# Redesigning a minibinder against a colicin/pyocin immunity protein

A protein surface that mixes acidic and basic side chains with exposed aromatic rings and open loop backbone poses an awkward chemical problem. A binder has to displace water from these groups and offer each something suitable in return. The site considered here, on an Actinomycetes colicin/pyocin immunity protein, was of this kind.

The target sequence, possibly one domain of the protein: MELRPELCPPVVPAQSIAELCTAIETIEGLLERGESADAAIAAFNAGTDHAYTAHDFLTYWKSRDVEDFAIEAARPALPKVENVTRDELIEIVRRIQRADDDTDYYVLLLHTNVLHPRVTDLIFYPPPELANASPEDIVDAVLSYRPIAL

The starting minibinder, 82 residues long: RKRFADYNYKLIADDDVVELYLEDIGISITIEKADDDTADVYVVIKDDDGTEQESPMRGSLDEDNNLKKLALMVLKFLLIRL

Structure prediction before any mutation:
């Protein structure tokens, strides 16, 4: 299934990735030397949709390369899309289970557009009732989630 | 500087099975080809008290992916979770 453009990962130009990587490495260097990075972080955030902290620059390496962090920073922080359908959610989950390029974005897209607070656990660390679940079964579990009034 | 690409994992692969093991943090990922277009993805995380969790994720196979690519993606998201 094709996804409409609003659900597709934005293309990040190679020059933007390179500039963001340079900025990220500069901030890391300041933090590693114990120098203030506050101004550099503020400038970095001002050019993005994000509010990253020093902690983010010290810990991103645990799960991703610097290029992946740069691409994330160049993309929307909360990619909310109007009227996402069940079939569209199924295709997004299918692309994740297929290990397509840009799975970071598809996971963020799911998390942003559904009510379920732990949708990634349903996919990557499922409870026994969702063991080996199809994309359809995962999406039906996601859409059946109802926050309880407190 | 530490880099994600510097993780020292062990990978064992044949035609129908991939095992990826990261001993330092106790993550084991086993992917077994199930049908022509599907795979079973088993994740075992051993914490300090010896607790392990194993709930297979469903993987999908096509011309553009392989068991190794699927294993590395799953590892990435487990490391984010931890």

All structures and effects on binding were computed from models of the complex, and none was measured. Each design was made from, and compared with, the best one so far, called the template.

## 1. Leucine in place of Ser60

Leucine in place of Ser60, on the binder's fifth strand, was predicted to bind better. Serine had made a backbone-to-backbone hydrogen bond with target Gln97 and rested against Arg98. Leucine kept both and added contacts with target Arg94, Gln97 and Pro135. Arginine and glutamine have hydrocarbon stems beneath their polar tips, and leucine probably helped by covering them. This design became the template.

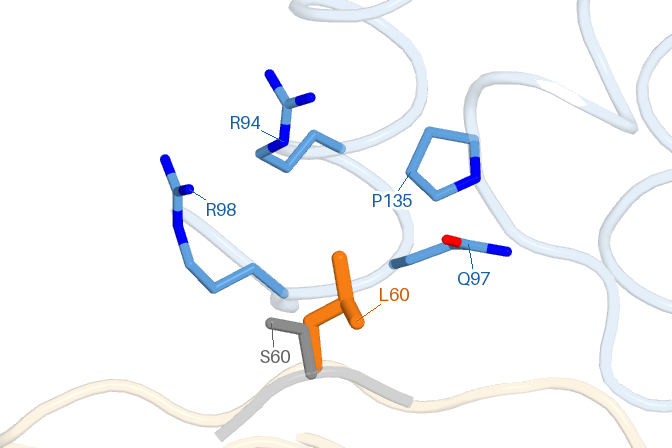
Leucine (orange) in place of binder Ser60 (gray), with target Arg94, Gln97, Arg98 and Pro135 in blue. Each close-up shows one of several predicted models, with close polar atoms joined by dashes; the text follows the consensus of the predictions, so the two can differ.

## 2. Phenylalanine in place of Leu79

Phenylalanine in place of Leu79, in the binder's helix, left predicted binding about the same. Both side chains lay against target Ser63, and the ring found no further partner. A small polar residue presumably offered little surface for a larger hydrophobic group to cover. Leucine stayed.

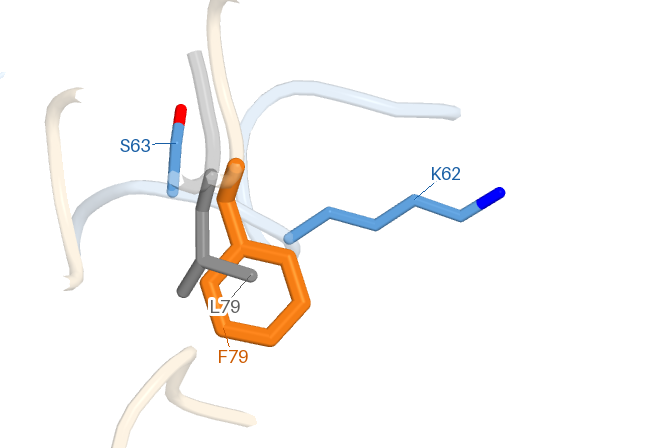
Phenylalanine in place of binder Leu79, with target Lys62 and Ser63.

## 3. Histidine in place of Leu60

With histidine in place of Leu60, the design came out far behind in the prediction. Histidine preserved the strand's backbone bond to target Gln97 and added another hydrogen bond to that residue, but lost leucine's reach to Arg94 and Pro135. A polar ring must give up water to enter an interface, and the new bond apparently did not make up for that cost and the lost nonpolar contact. The change was dropped.

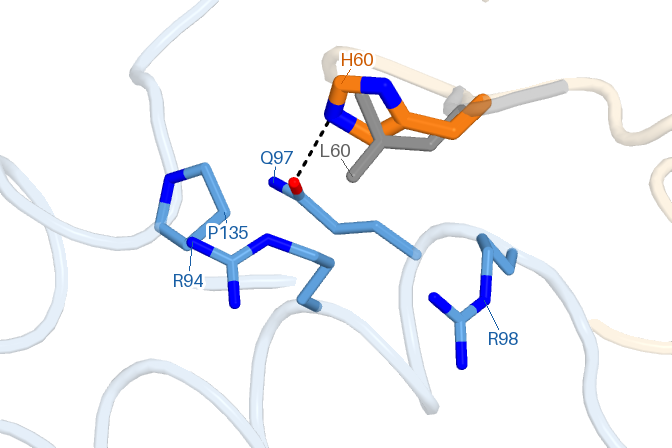
Histidine in place of binder Leu60, with target Arg94, Gln97, Arg98 and Pro135.

## 4. Tyrosine in place of Phe4

Tyrosine in place of Phe4, in the binder's N-terminal loop, came out about level in the prediction. Either residue bonded through its backbone to target Trp61 and lay against Ser63 and Arg64. The added hydroxyl gained no partner, and the template kept phenylalanine.

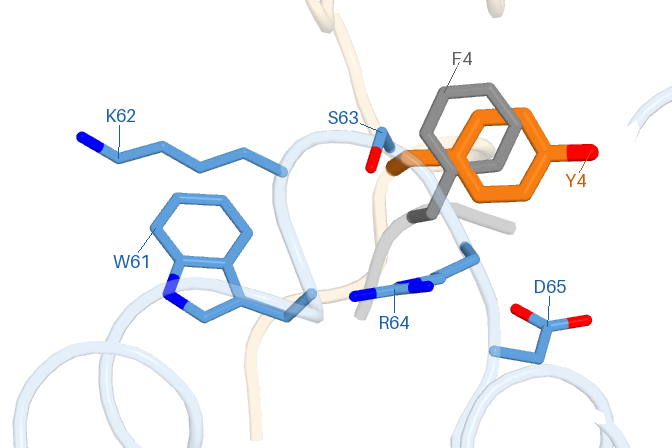
Tyrosine in place of binder Phe4, with the target stretch from Trp61 to Asp65.

## 5. Arginine in place of Met73

Arginine in place of Met73, in the binder's helix, brought a predicted loss. Methionine had nestled among target Ile96, Ala99, Thr103 and Phe124, whereas arginine touched only Ala99. Nearby, binder Lys69 lost its hold on target Ala99. This largely nonpolar patch probably suited a flexible, uncharged side chain better than a charged group that needs water or a counterion. Methionine was retained.

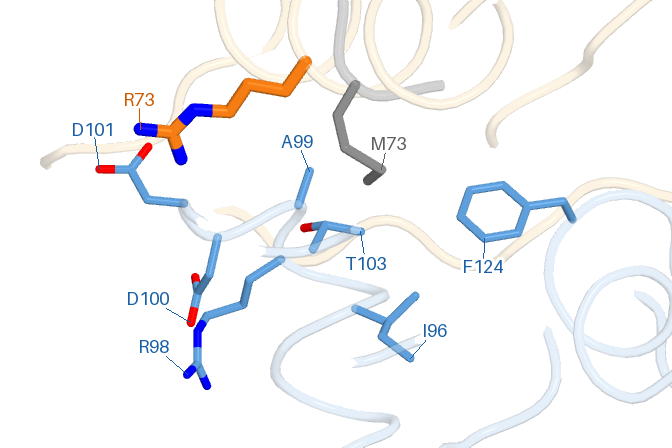
Arginine in place of binder Met73, with target residues including Ile96, Ala99, Thr103 and Phe124.

## 6. Lysine in place of Ile80

Lysine in place of Ile80, near the end of the binder's helix, came out ahead in the prediction. Isoleucine had rested against target Ser63, which lysine only grazed, so the local contacts did not explain the result. Elsewhere, salt bridges appeared from binder Arg1 to target Glu32 and from binder Arg3 to target Glu25, and binder Arg58 gained a hydrogen bond to target Asn132. A small shift of the whole binder may have been responsible. Lys80 joined Leu60 in the template.

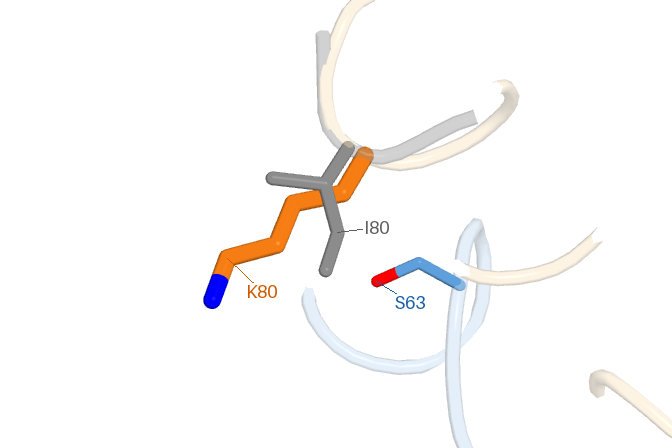
Lysine in place of binder Ile80, with target Ser63.

## 7. Leucine in place of Arg58

Leucine in place of Arg58, on the fifth strand, made no clear difference to predicted binding. It lay along target Asn132, Ala133 and Ser134 as arginine had, though without the hydrogen bonds to Asn132. Covering this loop may have mattered more than bonding to it, since water competes for exposed hydrogen bonds. Arginine stayed.

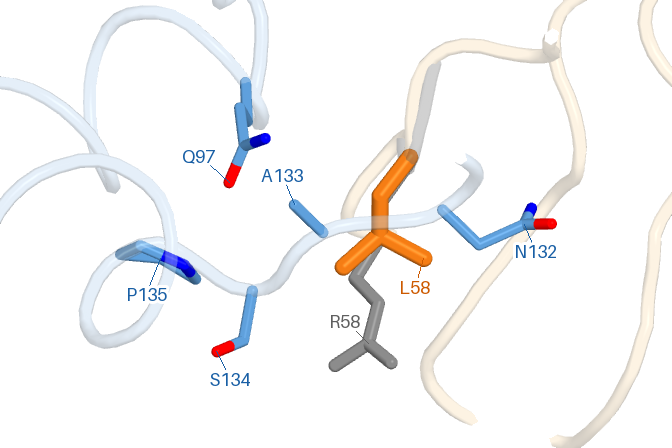
Leucine in place of binder Arg58, with target Gln97 and Asn132 through Pro135.

## 8. Histidine in place of Ser55

Histidine in place of Ser55, on the same strand, was predicted to bind worse. Serine had touched target Pro126 and Ala131, while histidine leaned on Tyr125 and hydrogen-bonded to it and to the Pro126 backbone. However, binder Pro56, Met57 and Arg58 lost interactions with target Ala131, Gln97 and Asn132, respectively. The bulkier residue may have made its own bonds at the expense of the strand's fit, and it was not kept.

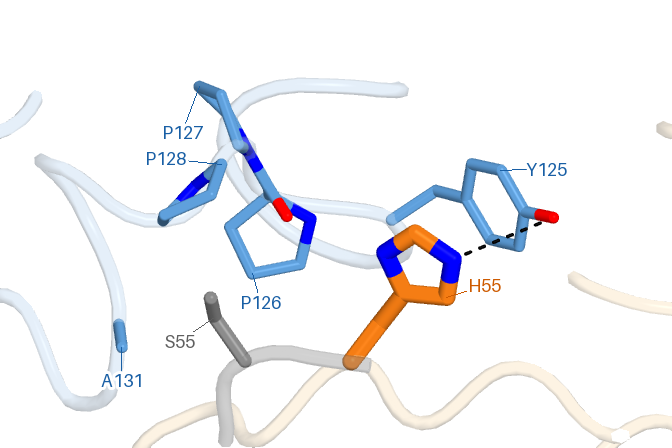
Histidine in place of binder Ser55, with target Tyr125 through Pro128 and Ala131.

## 9. Tyrosine in place of Phe77

Predicted binding held about steady with tyrosine in place of Phe77, in the binder's helix. The ring remained against target Phe124 and gained a hydrogen bond to Asp121, but left Thr120. Binder Ile45 and Leu78 also lost touch with target Tyr125. These effects plausibly cancelled, and the template was unchanged.

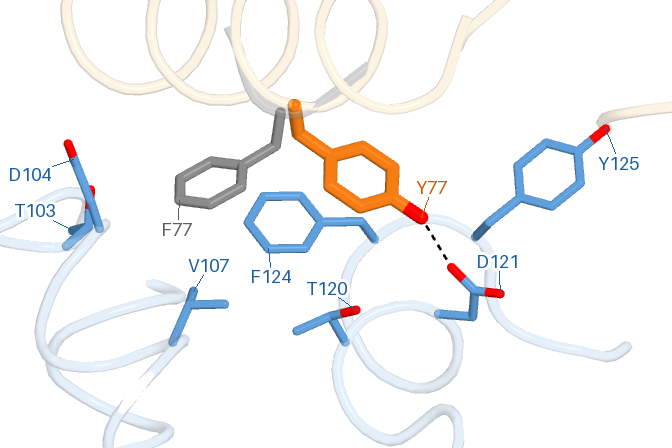
Tyrosine in place of binder Phe77, with target residues including Thr120, Asp121, Phe124 and Tyr125.

## 10. Changes at Phe4, Tyr42, Pro56 and Phe77

This design combined tyrosine in place of Phe4, histidine in place of Tyr42, asparagine in place of Pro56 and tyrosine in place of Phe77. Together they gave a predicted gain.

Binder Tyr4 repeated the contacts of phenylalanine, and position 42, on the fourth strand, had no lasting contact with the target before or after. On the fifth strand, Asn56 kept proline's backbone bond to target Asn132 but no longer touched Ala131. Binder Tyr77 hydrogen-bonded to target Asp121, this time holding on to Thr120 as well as Phe124.

Each tyrosine had been neutral alone, and the other two changes were never tried separately, so no single change could be credited. All four entered the template.

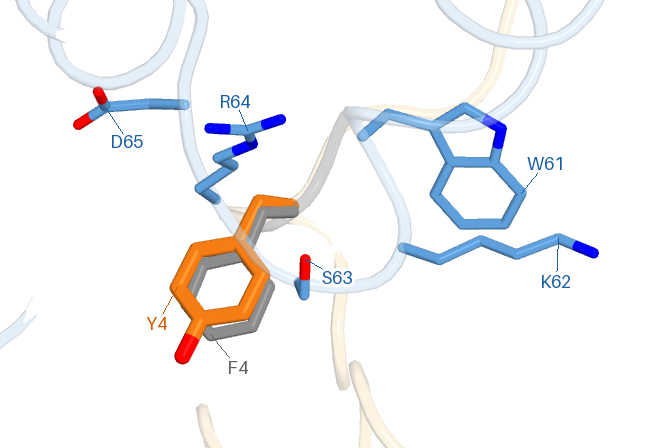
Tyrosine in place of binder Phe4, with target Trp61 through Asp65.

## 11. Changes at Arg3, Gly59, Leu60 and Lys80

Tryptophan in place of Arg3, threonine in place of Gly59, tryptophan in place of Leu60 and leucine in place of Lys80 together produced a large predicted loss.

Binder Trp3 exchanged a salt bridge with target Glu28 for contacts along Lys62 to Asp65, while binder Lys2 and Tyr4 lost their links to target Trp61. On the fifth strand, Thr59 bonded to the backbone of target Gln97, which glycine had only brushed. Binder Trp60 reached target Ser134 and Pro135 but left Arg94, and its backbone bond moved from Gln97 to Arg98. Binder Leu80 settled against target Ser63. The large rings may have displaced both loop and strand, although the blame could not be divided. None of the changes was kept.

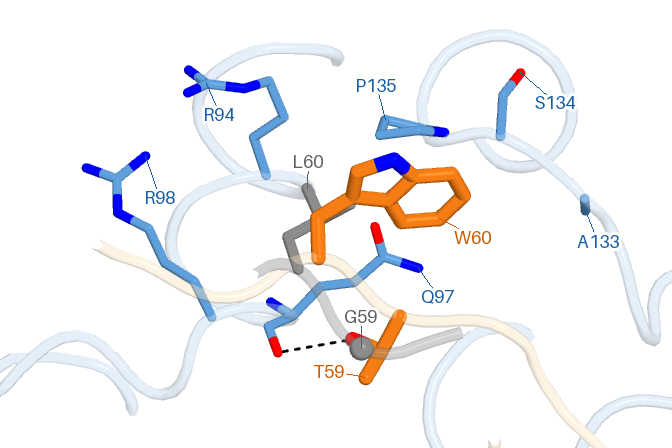
Tryptophan in place of binder Leu60 and threonine in place of Gly59, with target Arg94, Gln97, Arg98 and Ala133 through Pro135.

## 12. Lysine in place of Leu61

Lysine in place of Leu61, in the loop after the fifth strand, was predicted to bind far worse. Leucine had scarcely reached target Arg98, and lysine made no persistent contact, so the effect seemed indirect. Binder Asn56 lost its backbone bond to target Asn132, and binder Met57 shifted from target Gln97 and Ile123 toward Pro126. Leucine may have helped hold the strand in position from within the binder, and it stayed.

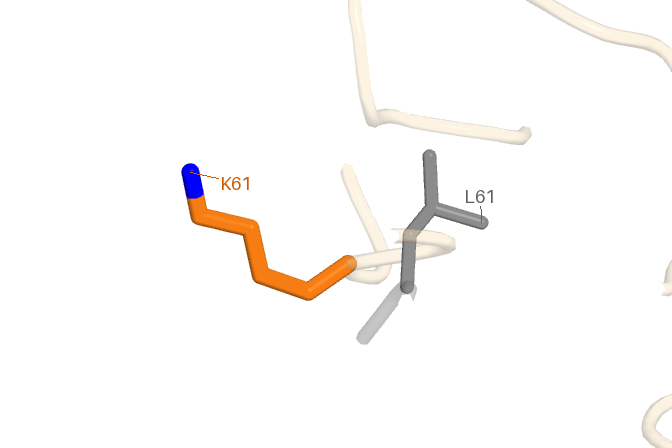
Lysine in place of binder Leu61, with no target residue near enough to be drawn.

## 13. Arginine in place of Lys2

Arginine in place of Lys2, in the N-terminal loop, was essentially neutral in the prediction. Both lay against target Trp61, as long, positively charged side chains often do with aromatic rings. The template kept lysine.

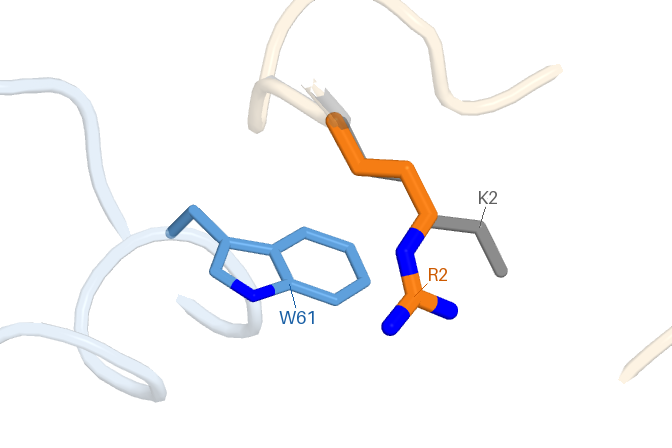
Arginine in place of binder Lys2, with target Trp61.

## 14. Changes at Arg3, Lys69, Leu79 and Lys80

With tyrosine in place of each of Arg3, Lys69 and Leu79, and histidine in place of Lys80, the design came out far behind in the prediction.

Binder Tyr3 offered nothing to replace the salt bridge to target Glu28. In the binder's helix, Tyr69 lost lysine's hydrogen bond to the target Ala99 backbone, and Tyr79 left target Ser63 for a glancing contact with Lys62, though binder His80 did meet Ser63. Binder Lys2 and Tyr4 again lost their links to target Trp61. Removing three positive charges may also have weakened attraction to the site's acidic residues, but no cause was isolated. The template stood.

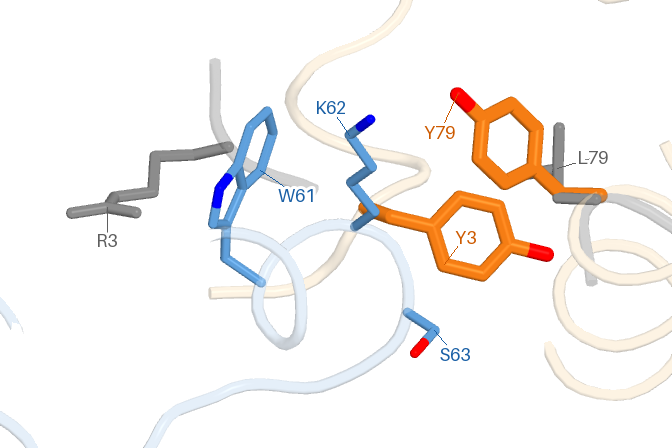
Tyrosines in place of binder Arg3 and Leu79, with the old binder laid onto the new pose beside target Trp61, Lys62 and Ser63.

## 15. Changes at Met57, Arg58, Leu60 and Lys69

Threonine in place of Met57, isoleucine in place of Arg58, glycine in place of Leu60 and methionine in place of Lys69 led to a large predicted loss. The binder could not be placed reliably on the target, so no new contacts could be read.

In the template, the three strand residues had covered target Arg94, Gln97, Arg98, Ile123, Phe124 and Asn132 through Ser134, while the helix's Lys69 had held target Ala99. Shorter side chains and the loss of hydrogen-bond donors probably removed too much support at once. The design was set aside.

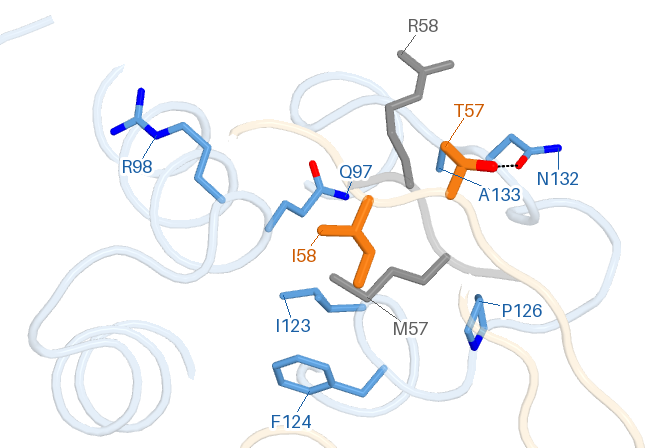
Threonine in place of binder Met57 and isoleucine in place of Arg58, with target residues including Gln97, Ile123, Phe124 and Asn132.

## 16. Asparagine in place of Asp40

Asparagine in place of Asp40, on the fourth strand, was predicted to bind about as well as the template. Either residue only skimmed target Asn132, so the negative charge seemed to matter little at this edge of the interface. Aspartate remained.

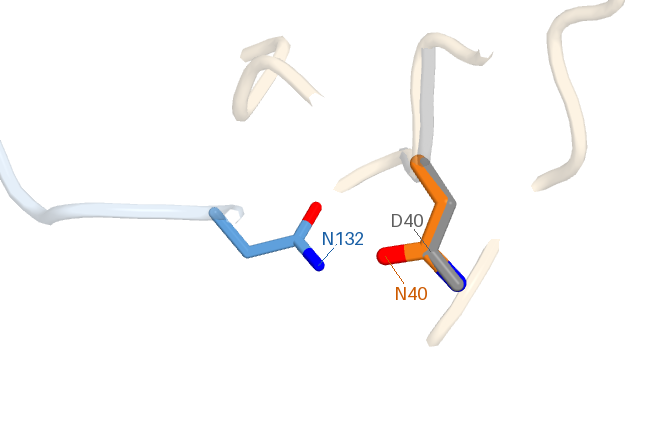
Asparagine in place of binder Asp40, with target Asn132.

## 17. Alanine in place of Ser55

Alanine in place of Ser55 gave neither a clear predicted gain nor a loss. It kept serine's contact with target Tyr125 but lost the hydrogen bond to the Pro126 backbone. Binder Tyr77 meanwhile switched its hydrogen bonding from target Asp121 to the backbone of Thr103 and Asp104. Taken with the histidine result, this suggested that small size mattered more than a hydroxyl at position 55. Serine was kept.

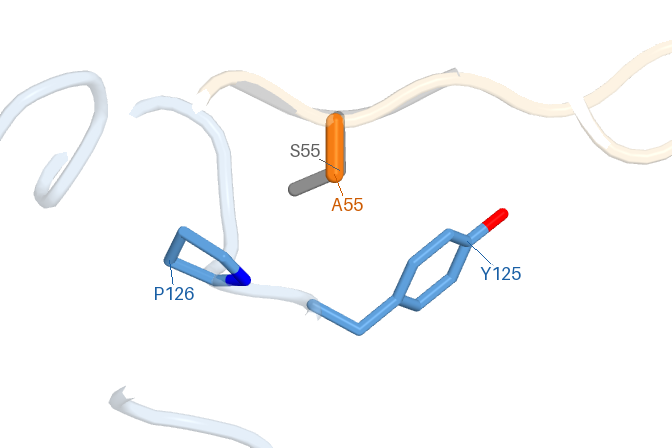
Alanine in place of binder Ser55, with target Tyr125 and Pro126.

## 18. Leucine in place of Arg58

Leucine in place of Arg58, now on the template from design 10, again came out about level in the prediction. It still covered target Asn132 through Ser134, and a hydrogen bond to Asn132 gave way to one from its own backbone to target Gln97. Similar results on two templates suggested that the charge here was dispensable, though arginine stayed.

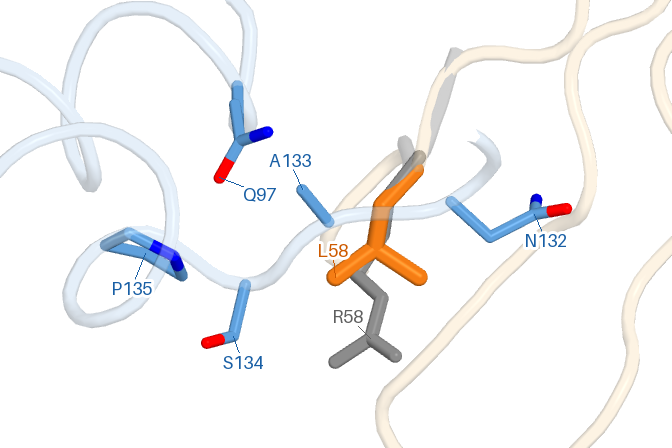
Leucine in place of binder Arg58, with target Gln97, Asn132, Ala133, Ser134 and Pro135.

## 19. Serine in place of Leu60

Serine in place of Leu60, a return to the starting residue, was predicted to bind far worse. The backbone bond to target Gln97 survived, as did contact with Gln97 and Arg98, but Arg94 was out of reach. A new salt bridge from binder Lys69 to target Asp101 did not compensate. As with histidine, the likely cause was the loss of nonpolar cover, and leucine was retained.

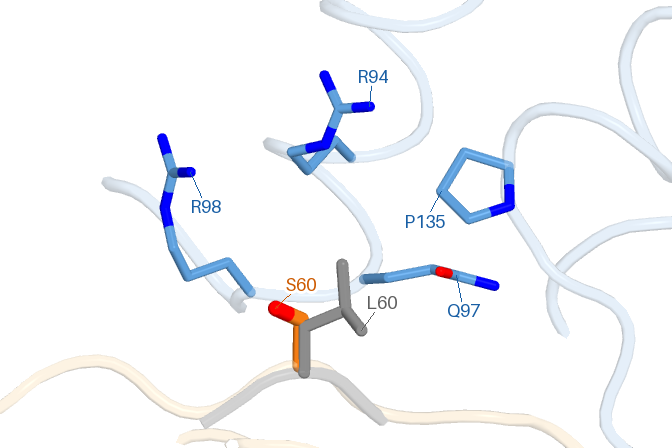
Serine in place of binder Leu60, with target Arg94, Gln97, Arg98 and Pro135.

## The resulting binder

Design 10 was the best overall and was predicted to bind far better than the start, with a confidently modelled interface. It carried Leu60 from design 1, Lys80 from design 6, and its own Tyr4, His42, Asn56 and Tyr77.

Its sequence: RKRYADYNYKLIADDDVVELYLEDIGISITIEKADDDTADVHVVIKDDDGTEQESNMRGLLDEDNNLKKLALMVLKYLLKRL

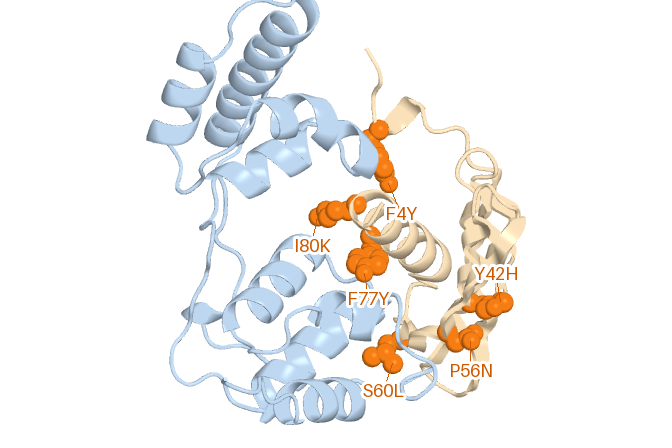
The whole final complex, with the target in pale blue, the binder in pale orange and the side chains that differ from the start as orange spheres.

## What the predictions favored against this target

The clearest preferences were for nonpolar side chains at two binder positions. Leucine at 60, spanning target Arg94, Gln97 and Arg98, was favored over serine and histidine. Methionine at 73, among target Ile96, Ala99, Thr103 and Phe124, was favored over arginine. Binder Met57, never changed alone, and either phenylalanine or tyrosine at 77 completed the cluster around target Phe124.

Around this core, the best model had backbone hydrogen bonds from binder positions 4, 56 and 60 to target Trp61, Asn132 and Gln97, respectively. The predictions favored a small residue at 55 and leucine over lysine at 61, probably to keep the fifth strand seated. Binder Arg1, Arg3, Lys76 and Arg81 paired with the target's acidic residues, although their separate worth was untested. Lysine was favored over isoleucine at 80 for unclear reasons, even though it ended up near the like charge of target Arg64.

Binder positions 2, 4, 40, 58 and 79 tolerated the single changes tried. The predictions argued against polar or charged replacements at 60, 61 and 73, against bulk at 55, and against combinations that loosened the N-terminal loop or pared down the strand. They favored a binder that kept its nonpolar contacts and backbone pairing over one that traded them for an extra hydrogen bond.